# Minibinder design against a Pectinatus frisingensis NTF2 family protein

The target is a nuclear transport factor 2 (NTF2) family protein from Pectinatus frisingensis, possibly a single domain of it.

Target sequence: MTVTNGILNFVNKREIQDLVSRYILALDEKCFNNKIFETIFAAQAGVKLPSIDSACGDIDTIMNLHRTLLSQFESTHHMSSDLLVVFITSKEAAVRCNLSVIHRYNKVGKEKNGEEFLIVRDVLEGKVRQIGNKWYFFDVCIKVIYRQ

The starting design is a 93-residue helical minibinder: SKNMTKAEKIKAQLEVILNVFQRMLASGLVDKKAGKKLEKEIKKAVKNGKSSWKTVKKLVDKFVKQFFAANPELPASNFPEQKESFLKYLDDL

The predicted pose of the binder on its target:
């Protein structure tokens, strides 16, 4: 571990930051397909999202949970900051970052909630694992800190 | 627990160097033009039956130099430590 900490950790952290970015971009672009989600999540993963039951399962399960959560929004804009990566092993890490998300409700969402926008401050807590040469989430928990 | 020849171990070490360096390139952690040139050199060394520990040391020196050059916020005084740390990692394969 300590022998390779500097350079490998730097490379690993950059790749994990890229993973977080690709995840939230996929949500904003509504890329709910297996080809994309297979690059983000391990074959089996656990996910706990705000206001929805948690799930543990395959890519289809994880993807459908996100699709259901986001089905009430016409658009979203996720911004991440303050990524902290704590390596548990050379191939597994805990990650944490702040999320700021602006959601615009679609017609169904506006009728249900009586608002045009939902603005949320979250913390993303995740666990990532290196499989082959790439990093994947195998656990994601998004906790609401503040909503407007 | 694996009985590798010296040549097989050298090839495995060079493949690790190639893997790490390709990830540096993909992540923008080294200069693209200079990095593509070094990637080609590493690929040649992987295929060369005459590659040795001297080859490994030379390539580690080169890629760590490129890494530090592209990341100037990192203290240059750490270059020898990071080079030796990576060589030890390879030696322990």

The site lies mainly on a target helix carrying hydrophobic I7, L8, F10 and V11, followed by polar N12, R14 and E15. Target N5, G6, Q130, N133 and W135 complete it.

All structures and binding outcomes here are computed, and only experiments could confirm them. Mutations are in the binder, and each variant is compared with the parent sequence, the best design up to that point.

## F67L

Binder F67, in helix 3, packs against target I7 and F10. With leucine here, the design is more likely to bind, by the model, and F67L enters the parent sequence.

L67 keeps both partners, and binder E73 now meets target F10. A smaller, still hydrophobic side chain may let the neighboring loop settle around that ring.

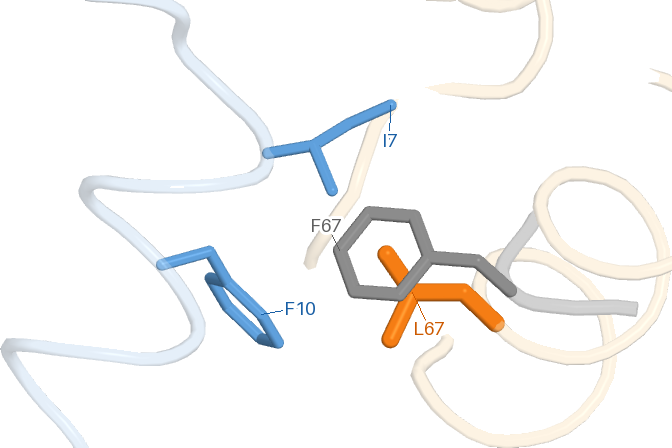
F67L beside target I7 and F10, with the old side chain gray, the new one orange and target residues blue. Here and below, any dashes link polar atoms that lie close in one sampled model; only those that persist from model to model count as bonds in the text.

## S27Q and L29V

Binder S27, in helix 1, only grazes target R14 and E15, while loop residue L29 covers target F10, V11 and R14. The model finds this variant far less likely to bind, and the parent stands.

Q27 hydrogen-bonds to target R14, E15 and the V11 backbone, but V29 loses V11, and binder V20, R23 and N71 each lose packing. The added hydrogen bonds apparently cannot offset looser packing, though neither mutation can be blamed alone.

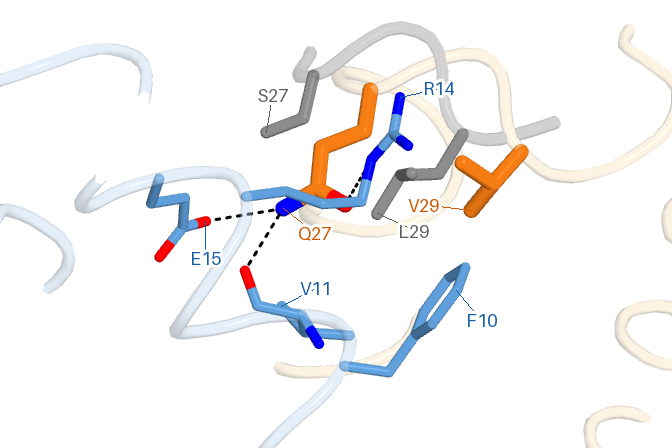
S27Q and L29V with target F10, V11, R14 and E15.

## F86Q

Binder F86, in helix 4, rests on target N5 and L8. Glutamine makes binding much less likely in the model and is not kept.

The pose shifts, leaving Q86 just brushing target T2. Binder M24, L67 and N71 lose packing on the target helix, while F63, F79 and Q82 gain contacts. The ring probably anchors helix 4 in a way a polar amide cannot.

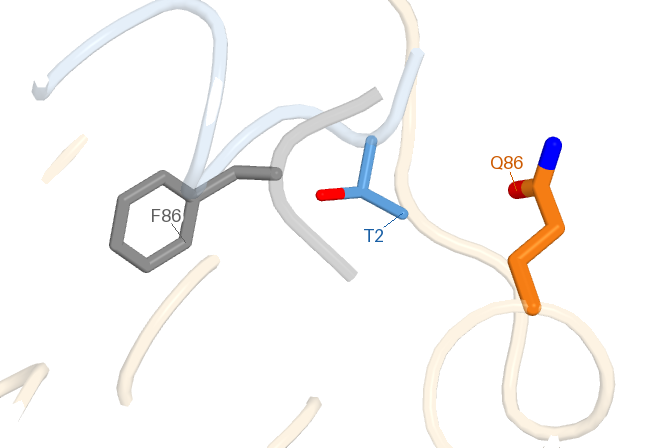
F86Q near target T2, with the old binder laid onto the new pose.

## F63H and E73Q

Binder F63, in helix 3, lightly touches target I7, and loop residue E73 lies against target F10. By the model, the pair is far less likely to bind, so both are dropped.

H63 still grazes target I7, but Q73 has no stable contact. Binder N71 loses target F10, S85 its hydrogen bond to N5, and F86 its packing on L8. A more polar residue at 63 may unsettle the binder's packing, or the loop may favor glutamate.

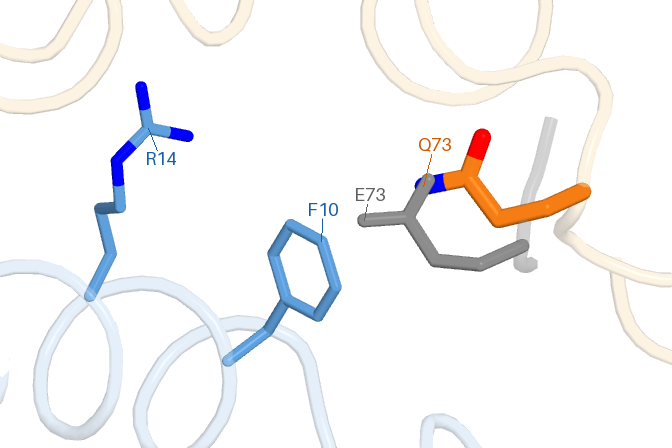
E73Q with target F10 and R14.

## L74V

Binder L74 packs on target F10 from the loop after helix 3. The valine variant is less likely to bind, by the model, and is set aside.

V74 still reaches target F10, but binder E73 no longer does. The shorter, beta-branched side chain may reshape the loop around the ring.

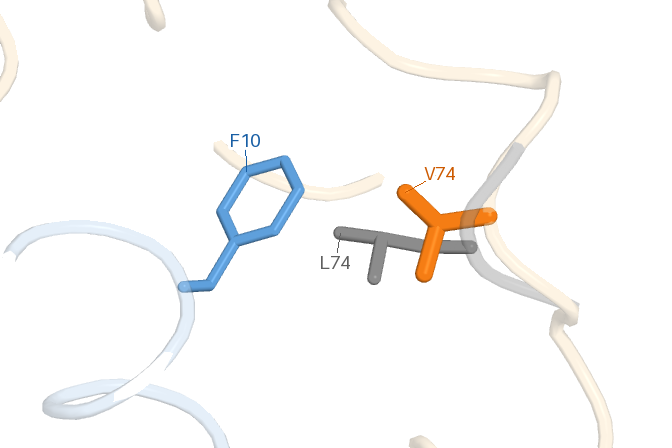
L74V beside target F10.

## E39R and Q82Y

Binder E39, in helix 2, has no lasting target contact. Q82, in helix 4, packs on target I7 and hydrogen-bonds to the backbone of G6 and I7. The modelled likelihood of binding stays about the same, and the parent is retained.

R39 remains off the interface, while Y82 replaces the hydrogen bonds with packing on target G6 and I7. Binder F63 gains target I7 as V64 and L67 lose it, and S85 loses its bond to target N5. Gains and losses may roughly cancel.

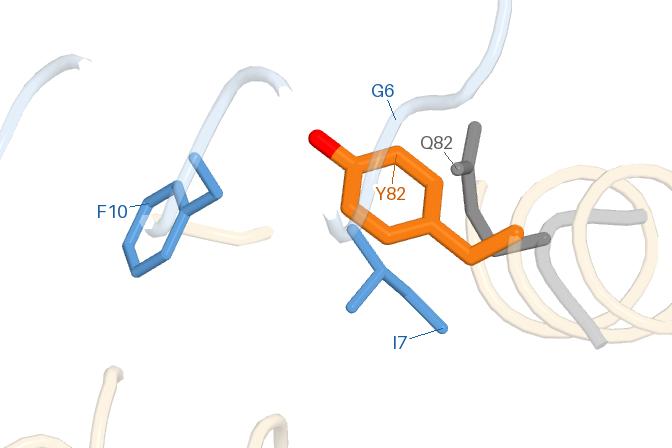
Q82Y with target G6, I7 and F10.

## L67T

Binder L67 spans target I7 and F10. With threonine, the model rates the design less likely to bind, so leucine stays.

T67 touches only target F10, and binder E73 loses that ring, although F63 picks up target I7. Together with F67L, this suggests that the position suits a medium-sized hydrophobe and that threonine is too short or too polar.

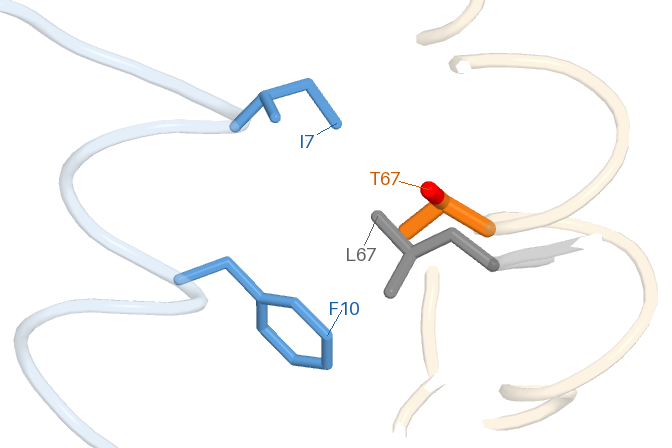
L67T beside target I7 and F10.

## V20A and L29M

Binder V20, in helix 1, sits on target L8, and L29 on target F10, V11 and R14. Binding becomes far less likely, by the model, and neither mutation is carried forward.

A20 hardly reaches target L8. M29 keeps leucine's partners, but binder E73 loses target F10. Reduced hydrophobic cover on L8 is one plausible cause, and methionine's different shape is another.

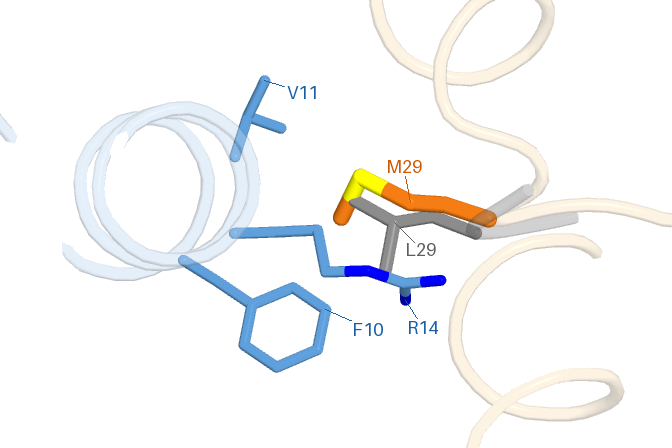
L29M with target F10, V11 and R14.

## F63M and P72D

Binder F63 skims target I7, while P72, in the loop after helix 3, makes no steady contact. This variant is more likely to bind, by the model, and both mutations join the parent sequence.

Neither new residue holds a target contact, and binder S85 and F86 lose their contacts with target N5, so the contacts do not explain the gain. Better internal packing or a better loop conformation is possible, but the two mutations are not tested separately.

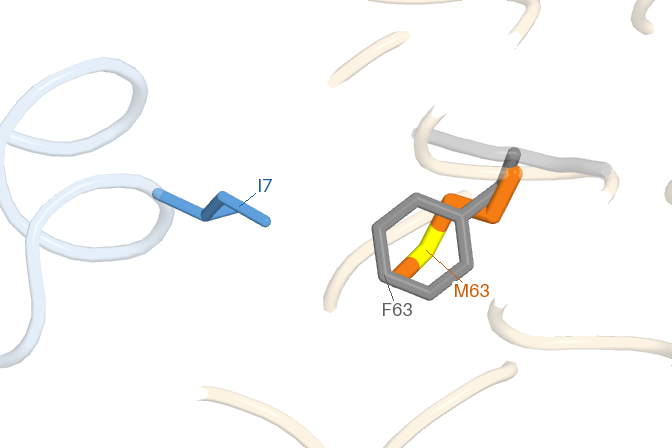
F63M near target I7.

## K57V

Binder K57, in helix 3, has no stable contact with the target. Valine leaves the design about as likely to bind, by the model, and is not adopted.

V57 also stays clear of the target, which probably explains why losing the charge matters little.

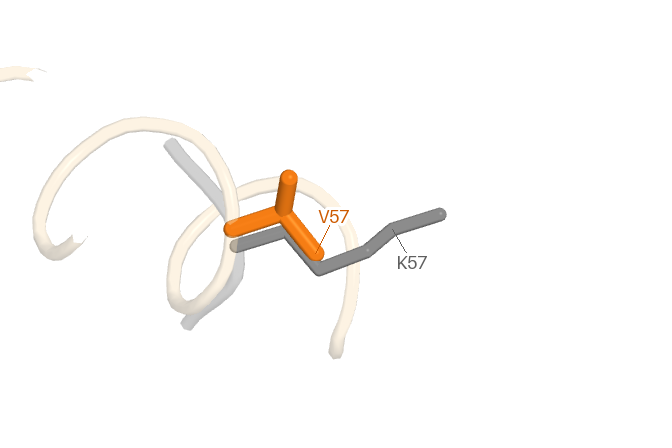
K57V, with no target residue close enough to be drawn.

## L29D and L67Y

Binder L29 and L67 share target F10, with L29 also on V11 and R14, and L67 on I7. The model judges the double mutant far less likely to bind, leaving the parent unchanged.

No reliable pose emerges, so the new contacts are unknown. Aspartate could in principle pair with target R14, but it would bring charge to a hydrophobic patch, while tyrosine may crowd position 67.

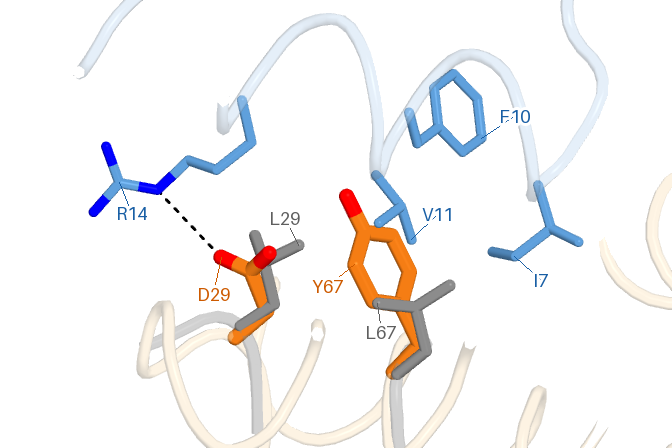
L29D and L67Y with target I7, F10, V11 and R14.

## L29F and Y89I

Binder L29 contacts target F10, V11 and R14, and Y89, in helix 4, packs on target L8. Together these mutations make binding much less likely in the model, and both are discarded.

The model again cannot place the binder with confidence. Both new residues are hydrophobic, so shape may be the issue: phenylalanine could be too bulky at 29, or isoleucine too short at 89.

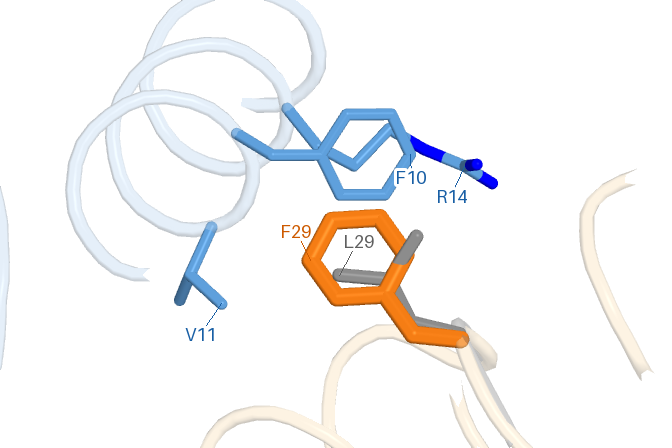
L29F with target F10, V11 and R14.

## I17V

Binder I17, in helix 1, does not steadily touch the target. The variant is about as likely to bind as the parent, by the model, and I17 remains.

V17 makes no stable contact either, and the binder seems to tolerate this small trim.

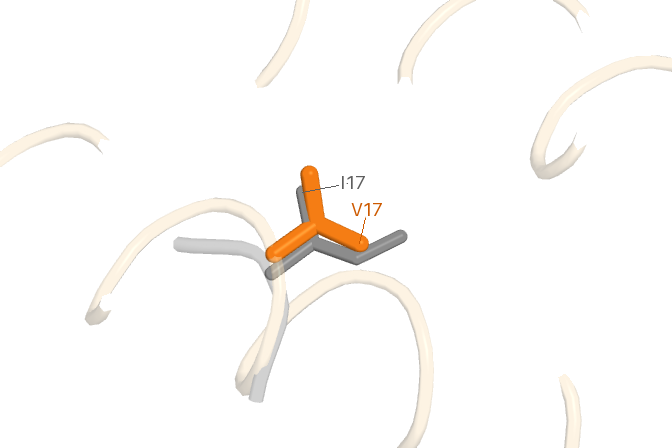
I17V, with no target residue near enough to show.

## V64A

Binder V64, in helix 3, packs against target I7. Alanine scarcely changes the modelled chance of binding, and the parent keeps valine.

A64 only brushes target I7, while binder F86 regains target N5. Other binder residues also cover I7, which may make this contact dispensable.

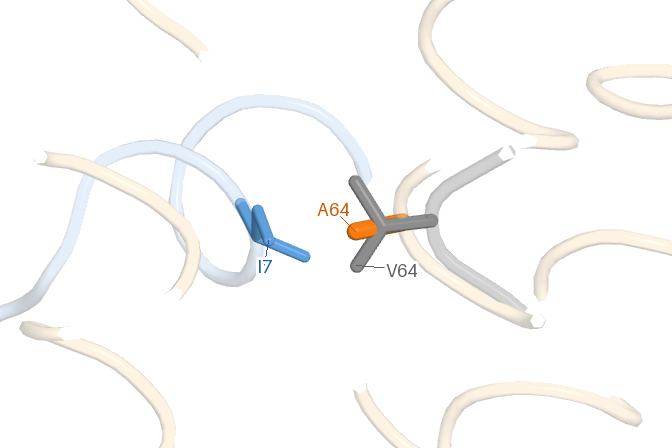
V64A beside target I7.

## F21I and A70N

Binder F21, in helix 1, and A70, in helix 3, both lack lasting target contacts. By the model, binding is about equally likely with these mutations, and they are not carried forward.

Neither new side chain engages the target. Binder S85 and F86 recover contacts with target N5 while V20 loses target L8, changes that may offset each other.

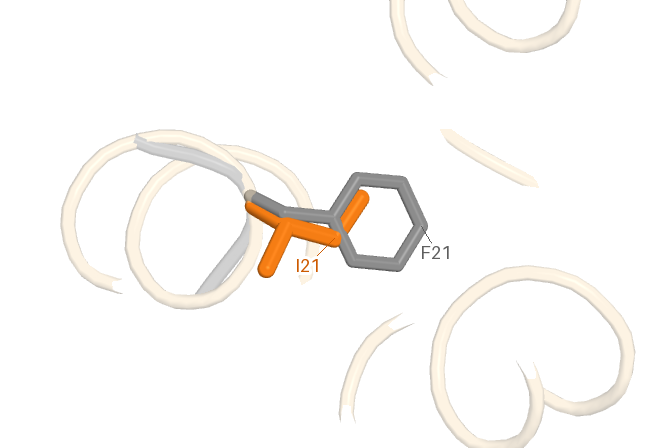
F21I, with no target residue within drawing range.

## The best design

The best design carries F63M, L67 from F67L, and P72D. By the model, it is far more likely to bind than the start, and its interface is predicted with confidence.

Final sequence: SKNMTKAEKIKAQLEVILNVFQRMLASGLVDKKAGKKLEKEIKKAVKNGKSSWKTVKKLVDKMVKQLFAANDELPASNFPEQKESFLKYLDDL

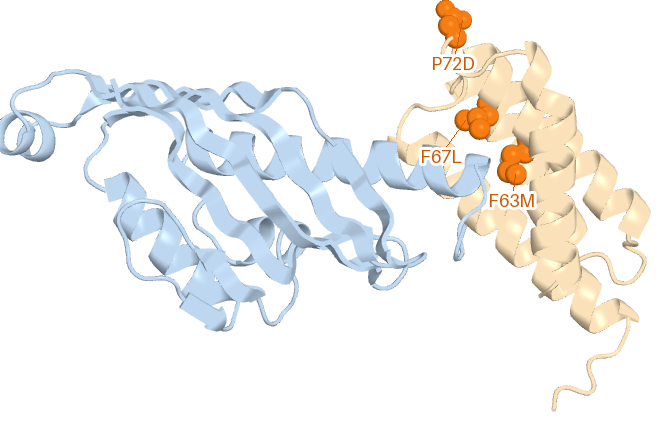
The final complex, with the target pale blue, the binder pale orange and side chains that differ from the start as orange spheres.

## What this target wants from a binder

The predictions favor close hydrophobic cover of target I7, L8, F10 and V11. Binder L29, L67 and L74 surround target F10, helped by N71 and E73. Binder V20, F86 and Y89 cover target L8, and M24 meets V11. Single mutations support leucine over phenylalanine or threonine at 67, leucine over valine at 74, and phenylalanine over glutamine at 86. Leucine also looks safest at 29: every replacement fares far worse in the model, though always alongside another mutation.

Polar contacts line the edge. Binder R23 forms a salt bridge with target E15 and a hydrogen bond with N12. Binder N19 bonds to target N133, S27 makes a backbone hydrogen bond with R14, and Q82 bonds to the I7 backbone.

The predictions favor keeping M63 and D72 together, and tolerate the changes tried at binder positions 17, 21, 39, 57, 64, 70 and 82. They argue against putting polar residues at the hydrophobic anchors, shortening L74, or giving up packing to gain hydrogen bonds near target R14.